User: How can a small protein grip a surface that mixes exposed aromatic rings with charged side chains and backbone groups seeking hydrogen bonds? The target is phosphoadenylyl-sulfate reductase from Polyangiaceae, and the binder is a 65-residue minibinder.

Target: MRITERHLEPLNRRFQGAPPVELLRFVRESFGPRAAIMSSMQRAGTALCHMADRAGLSFDVVFVDTGVLHAETLATRDELARTHPNLRVVTLSPERSFAQQTREEGLLYLSKEGQERCCDLRKSAPLSAIRGRYDALVAALRRGEGGARAKVAPFGLDPANNTLRVHPFASLTGEELDAYFAAHEDALENPLHGMGFRTIGCFPCTTPVLPDEPERAGRWRHLASVEYCGINPVDRGDTDGGVDLDDRYERLFAA

Starting binder: MILKILNKYLPKILEEEDIIHVHIYGTPTKEDEKKILKEIKELFKDSKATIYVTTADAKELKLER

In silico complex, binder last:
């Protein structure tokens, strides 16, 4: 059956402002093992993973190792896998090493066009390995992050990858996220956040930020107008169209 | 070896196969850029790898070998 934005309207009304754990439970009950969490091991994503594990909800956690992540990010992935028995980390990697890419194509990230190709080669292309494996991908995006994400809803579409996108933290404020970590000492937080990194990506394209700078000012600081790598459809502005799902899900969209 | 000026700018070094990528998070002055390049040359003087040096706000620092 083909799912469009109209089919999502009743679900988005139902889960508007709902506790995030209720949406996580609904997704697990509705999609079973065909729902996964996508996480880059930033603080919102690790809080989401902790919430799911603490609620006894099983998910694969899809993580892309670009080959140019900080050691702290890789260590966070490893510790999450060790301490969250309900979660299973699925690591995806580019076909070429960063050395091989650089030898063949140079330092792509230094220009706008090259950065787009670099992110495609090292982030988007590895996601092809899970094409058809999941019907729903859960991410920790929040409207409070601003920009393109100001429009994020509990349910969205990714027509390019034929998946639903789910955002349990869509209505979560930064203060509520901070409160979650204060209440749960065993929730993992990437150590880079304590070093001034408000967002975290590949080490050549990520810097610490000053207290009065925008949260994403450290991402692609060397490139004008680059804000996102395009993994999330809401960031691309490419949510129009539909997703083809198995008819077994028909009753989820009945209203 | 003590990398006095390089360490001031929070370097990340990737050594992989036949490349060395030195990425610097700080924004070095033009004088510090020269000192950084001198330290990197000395650090990797025995290496045959291609060395790329980049900064957070500059594209690439030219390393002469």
């Amino acid at each position: 059956m083909r799912i469009t934005e109209r089919h999502l309207e009743p679900l988005n009304r139902r889960f508007q402002g709902a506790p995030p754990v209720e949406l996580l439970r609904f997704v697990r009950e509705s999609f079973g093992p065909r729902a996964a969490i996508m996480s880059s091991m930033q603080r919102a994503g690790t809080a989401l993973c902790h919430m799911a594990d603490r609620a006894g909800l099983s998910f694969d956690v899809v993580f892309v190792d670009t080959g140019v992540l900080h050691a702290e990010t890789l260590a966070t992935r490893d510790e999450l896998a060790r301490t969250h028995p309900n979660l299973r980390v699925v690591t995806l990697s580019p076909e070429r090493s960063f050395a091989q890419q650089t030898r063949e194509e140079g330092l792509l990230y230094l220009s706008k066009e090259g950065q787009e190709r670099c992110c495609d080669l090292r982030k988007s292309a590895p996601l092809s390995a899970i094409r058809g494996r999941y019907d729903a991908l859960v991410a920790a995006l929040r409207r409070g992050e601003g920009g393109a994400r100001a429009k994020v809803a509990p349910f969205g579409l990714d027509p390019a990858n034929n998946t639903l996108r789910v955002h349990p933290f869509a209505s979560l404020t930064g203060e509520e996220l901070d409160a979650y970590f204060a209440a749960h000492e065993d929730a993992l937080e990437n150590p880079l956040h304590g070093m001034g990194f408000r967002t975290i990506g590949c080490f050549p394209c990520t810097t610490p930020v000053l207290p009065d700078e925008p949260e994403r000012a450290g991402r692609w600081r060397h490139l004008a107008s680059v804000e996102y790598c395009g993994i999330n459809p809401v960031d691309r502005g490419d949510t129009d169209g539909g997703v083809d799902l198995d008819d077994r899900y028909e009753r989820l969209f009945a209203a | 070896m003590i990398l006095k000026i390089l360490n001031k700018y929070l370097p990340k070094i990737l050594e992989e196969e036949d490349i060395i990528h030195v990425h610097i998070y700080g924004t070095p002055t033009k004088e510090d850029e020269k000192k950084i390049l001198k330290e990197i040359k000395e650090l990797f003087k025995d290496s045959k790898a291609t060395i790329y040096v980049t900064t957070a706000d500059a594209k690439e620092l030219k390393l002469e070998r």

Model: It must cover the greasy patches while giving polar groups partners. All structures and outcomes here are computed, not measured. Mutations are in the binder, and each design builds on and is compared with the reference, the best design so far.

User: Glu16 hydrogen-bonds to the backbone of target Phe98 and Ala99, while Ala56 grazes target Thr207 and His222. True or false: lysine in place of Glu16 with leucine in place of Ala56 would outperform the reference.

Model: False, it is predicted to underperform badly, with no reliable bound structure. Lysine cannot accept hydrogen bonds as glutamate does, but either mutation could be responsible.

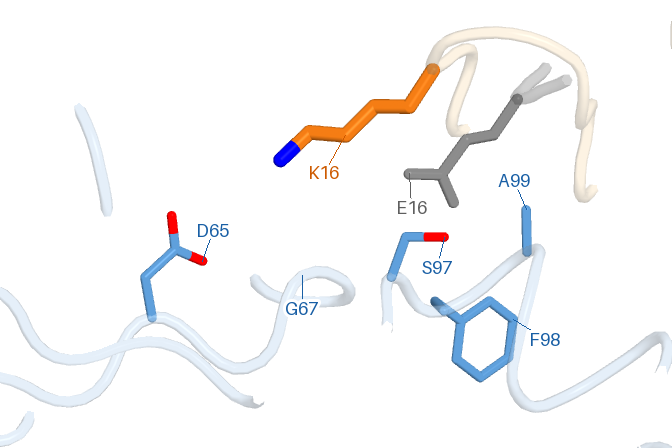
Lysine in place of Glu16 near target Phe98 and Ala99, with the old side chain gray, the new orange and target residues blue. The close-ups each come from a single predicted structure, whose polar contacts are dashed; only those that persist from model to model count as bonds in the text.

User: Lys59 has no stable target contact. What does aspartate in place of Lys59, with tyrosine in place of the backbone-bonding Glu16, do to affinity?

Model: It lowers predicted affinity sharply, leaving no trustworthy pose. A bulky ring may fit poorly at 16, though the charge reversal could also matter.

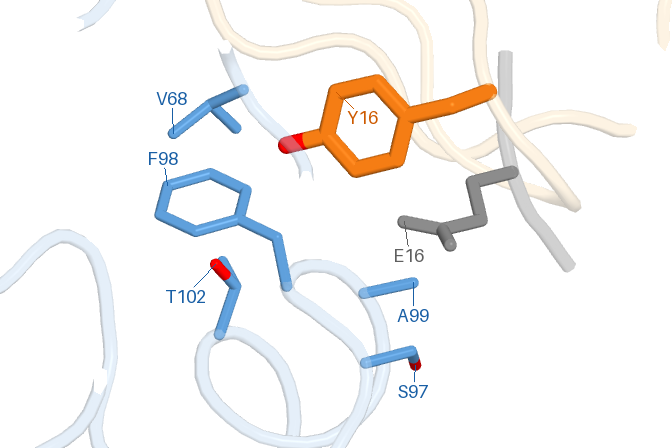
Tyrosine in place of Glu16, near target Ser97, Phe98 and Ala99.

User: Glu17 hydrogen-bonds to target Ser97 and salt-bridges to Arg103. Tyr25 hydrogen-bonds to target His70 and the Phe203 backbone, and rests against Phe197 and Thr207. Explain what glycine in place of Glu17 with tryptophan in place of Tyr25 does.

Model: It severely impairs predicted binding, and the complex is uncertain. Glycine removes a charged anchor and tryptophan may crowd its site, but the effects are inseparable.

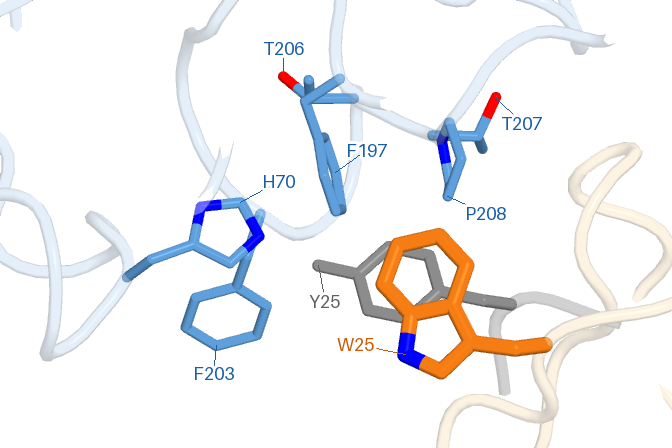
Tryptophan in place of Tyr25, near target His70, Phe197 and Phe203.

User: Does valine in place of Lys59, which lacks a lasting contact, leave the target bound more firmly?

Model: No, far less firmly in the prediction, with no dependable pose. The contacts don't explain this, which cautions against overinterpreting similar losses.

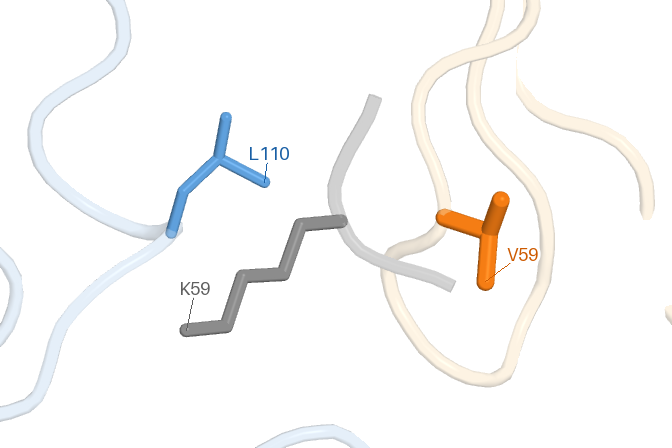
Valine in place of Lys59, near target Leu110.

User: Lys12 salt-bridges to target Glu72 and leans on Phe203, and Tyr25 bonds to target His70. True or false: with alanine in place of Lys12 and tryptophan in place of Tyr25, the binder no longer binds as well.

Model: True, it is expected to bind much less well, and no convincing complex emerges. Tryptophan again comes under suspicion, but alanine also gives up Lys12's contacts.

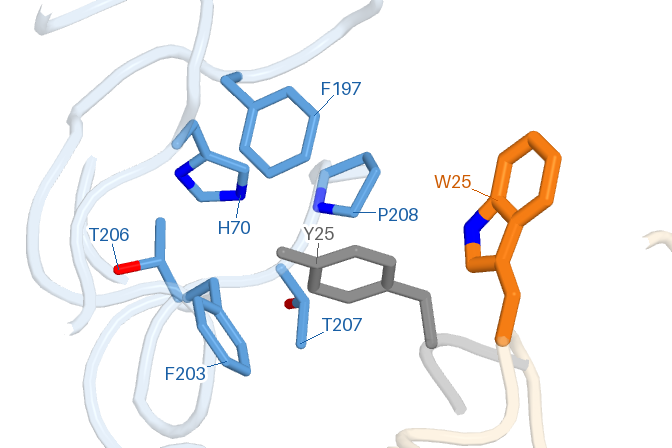
Tryptophan in place of Tyr25, overlaid on the reference pose near target His70 and Phe203.

User: Is the effect of proline in place of Lys12, the partner of target Glu72, positive, negative or null?

Model: Strongly negative in the prediction, with placement unresolved. Proline removes the charge and, lacking a backbone NH, probably disrupts this strand.

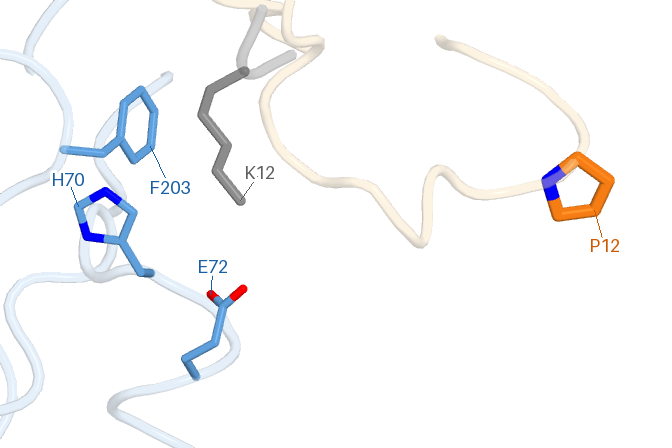
Proline in place of Lys12, overlaid on the reference pose near target Glu72 and Phe203.

User: Asp18, in a loop, salt-bridges to target Arg103. True or false: proline in place of Asp18 would outperform the reference.

Model: False, predicted binding is far weaker, without a credible pose. Proline's rigid backbone may distort the loop that also carries Glu17.

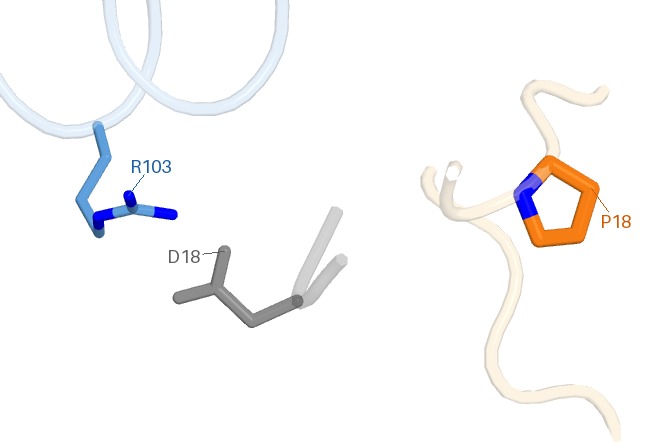
Proline in place of Asp18, overlaid on the reference pose near target Arg103.

User: His21, on a strand, touches target Phe98, Tyr109 and Pro204 and hydrogen-bonds to Tyr109. What does tyrosine in place of His21 do to affinity?

Model: It raises predicted affinity greatly, and this design becomes the reference. Tyr21 lies against target Phe98 and Thr102, hydrogen-bonding to the former's backbone and to Thr102. The larger ring probably fills this space better, even though binder Leu14 loses contact with Phe98 and Asp18 rests less on Arg103.

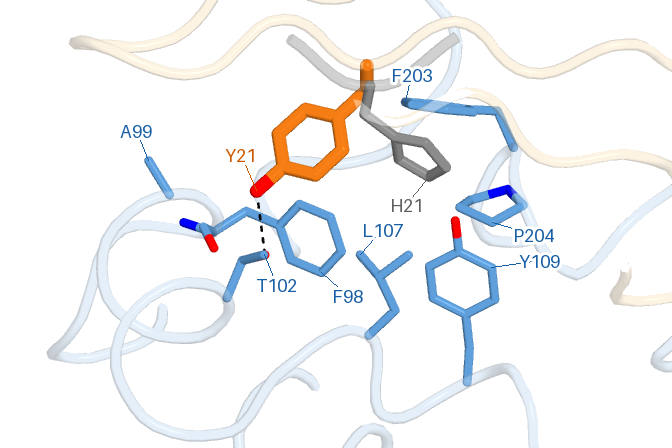
Tyrosine in place of His21, near target Phe98, Thr102 and Tyr109.

User: Glu16 still bonds to the target backbone, and Asp18 pairs with target Arg103. Explain what valine in place of Glu16 with glutamine in place of Asp18 does.

Model: It leaves predicted binding about unchanged, so the reference stays. Val16 touches target Ala99, Gln18 finds no steady partner, and binder Glu17 gains a backbone hydrogen bond to Arg103. Neither acid seems essential here, perhaps because Glu17 compensates.

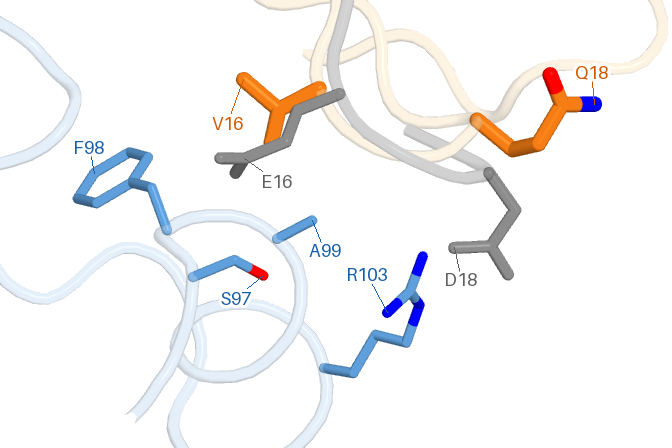
Valine in place of Glu16 and glutamine in place of Asp18, near target Ala99 and Arg103.

User: Glu17 links target Ser97 and Arg103, while Ile19 sits on target Ala99 and Thr102. Do valine in place of Glu17 and valine in place of Ile19 give firmer binding?

Model: No, much weaker predicted binding, with no reliable arrangement. Losing Glu17's polar contacts seems likelier to matter than trimming one carbon at 19, but neither is isolated.

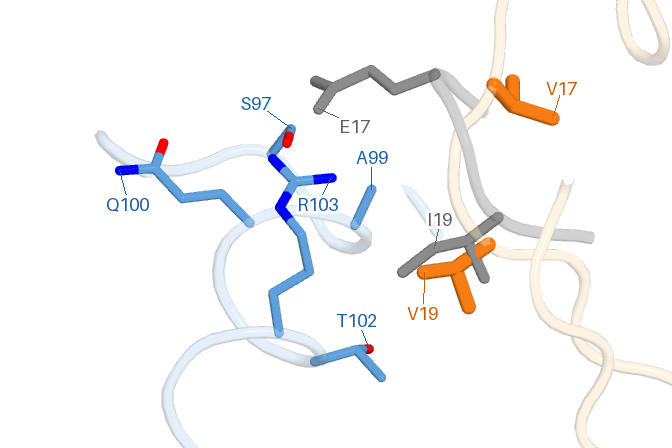
Valine in place of both Glu17 and Ile19, overlaid on the reference pose near target Ser97, Thr102 and Arg103.

User: Tyr21 contacts and hydrogen-bonds to target Phe98 and Thr102. True or false: with phenylalanine in place of Tyr21, the binder no longer binds as well.

Model: False, it is predicted to bind about as well, and tyrosine stays. Phe21 nestles among target Phe98, Ala99, Thr102 and Leu107 without hydrogen bonds, suggesting that the ring matters more than the hydroxyl.

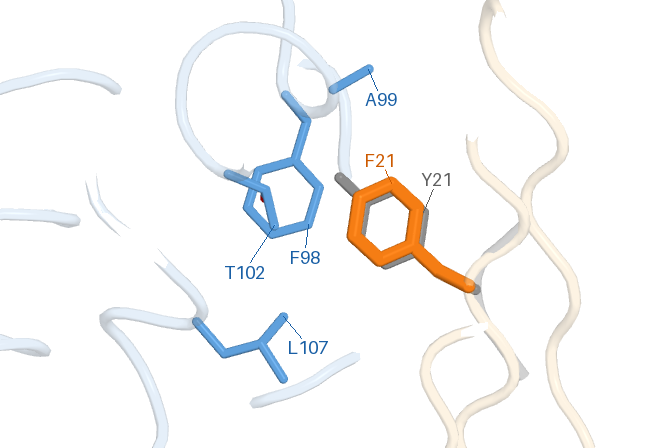
Phenylalanine in place of Tyr21, among target Phe98, Ala99, Thr102 and Leu107.

User: Glu16 bonds to the target backbone and Ile19 covers target Ala99 and Thr102. Is the effect of aspartate in place of Glu16 with tyrosine in place of Ile19 positive, negative or null?

Model: Essentially null in the prediction, so neither is kept. Asp16 preserves both backbone bonds, and Tyr19 extends to target Arg103, while binder Tyr25 loses its packing against target Phe203. Small gains and losses may cancel.

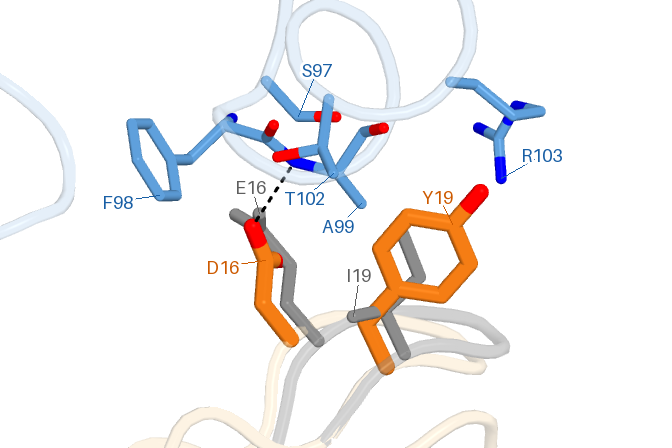
Aspartate in place of Glu16 and tyrosine in place of Ile19, near target Phe98, Ala99 and Arg103.

User: Tyr25 lies among target His70, Phe197, Phe203, Thr206 and Thr207. True or false: serine in place of Tyr25 would outperform the reference.

Model: False, it is predicted to be plainly weaker. Ser25 holds no stable contact, probably because it is too short to reach these residues.

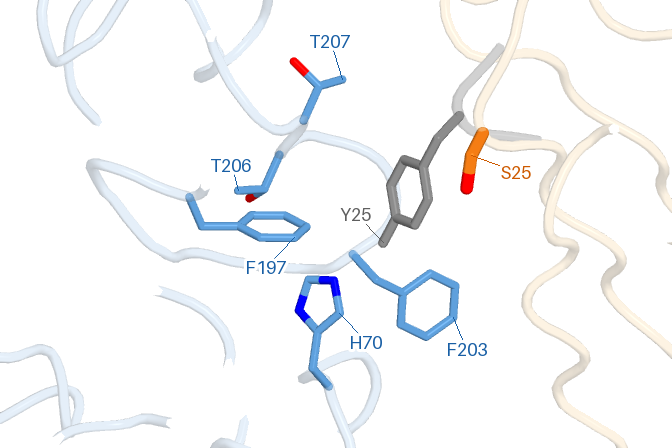
Serine in place of Tyr25, near target His70, Phe197 and Thr207.

User: What does methionine in place of Tyr25, with its ring contacts and hydrogen bonds, do to affinity?

Model: Nothing meaningful; predicted affinity holds steady, and tyrosine remains. Met25 meets target Phe197, Thr207 and Pro208 without hydrogen bonds, so adequate nonpolar bulk appears sufficient.

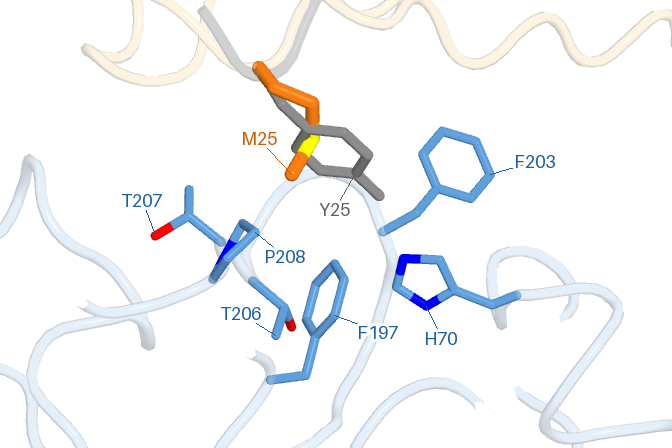
Methionine in place of Tyr25, near target Phe197, Thr207 and Pro208.

User: Explain what tryptophan in place of Ile19, which rests on target Ala99 and Thr102, does to binding.

Model: It greatly impairs predicted binding. Trp19 adds contact with target Phe98, and binder Lys12 and Tyr21 engage target Glu72 and Tyr109, respectively. However, binder Glu16 loses both backbone bonds and Glu17 its bond to target Ser97. The double ring may push its neighbors out of position in a way tyrosine does not.

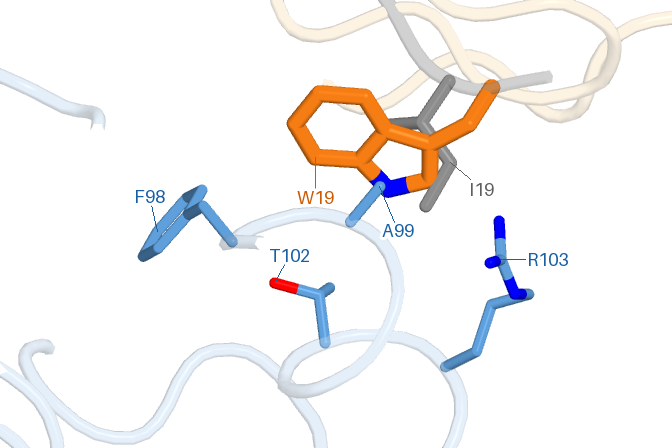
Tryptophan in place of Ile19, near target Phe98, Ala99 and Thr102.

User: Leu3 has no regular target contact, and Leu14 touches target Phe203. Do phenylalanine in place of Leu3 and phenylalanine in place of Leu14 give firmer binding?

Model: Yes, plainly firmer in the prediction, making this the reference. Phe14 spans target Val68 and Phe203, although binder Tyr25 no longer rests on Phe203. Phe3 makes no steady contact. Broader nonpolar coverage at 14 is a plausible cause, but neither mutation is tested alone.

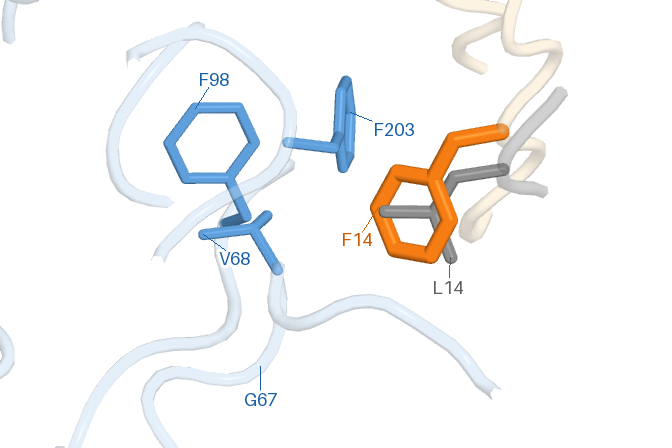
Phenylalanine in place of Leu14, near target Val68 and Phe203.

User: Glu16 bonds to the target backbone, and Glu17 to target Ser97 and Arg103. True or false: with arginine in place of Glu16 and histidine in place of Glu17, the binder no longer binds as well.

Model: True, predicted binding falls steeply and no clear pose remains. Replacing both acids, one with a positive charge, probably suits the neighborhood of target Arg103 poorly.

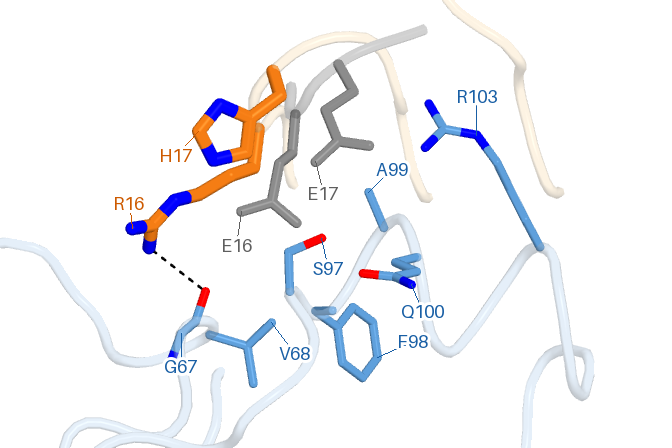
Arginine in place of Glu16 and histidine in place of Glu17, near target Ser97, Ala99 and Arg103.

User: Which design is best overall, and what does this target want?

Model: The best carries Phe3, Phe14 and Tyr21. It has a confidently modeled interface and is predicted to bind far better than the start.

Final binder: MIFKILNKYLPKIFEEEDIIYVHIYGTPTKEDEKKILKEIKELFKDSKATIYVTTADAKELKLER

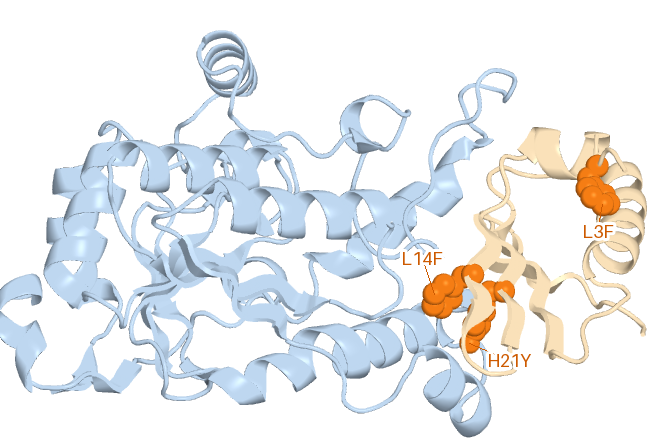
The whole final complex, with the target pale blue, the binder pale orange and the changed side chains as orange spheres.

The predictions favor tyrosine or phenylalanine at binder position 21, against target Phe98 and Thr102, and tyrosine or methionine at 25, beside target Thr207. They favor phenylalanine at 14, over target Val68 and Phe203, though only alongside Phe3. Glu17, facing target Ser97 and Arg103, looks worth keeping, although it is never changed alone. In paired mutations, position 16 tolerates aspartate or valine, 18 glutamine and 19 tyrosine.

The predictions disfavor proline at 12 or 18, tryptophan at 19, serine at 25 and, without a clear reason, valine at 59. Tryptophan at 25 and lysine, arginine or tyrosine at 16 also look risky, though each appears only with another mutation.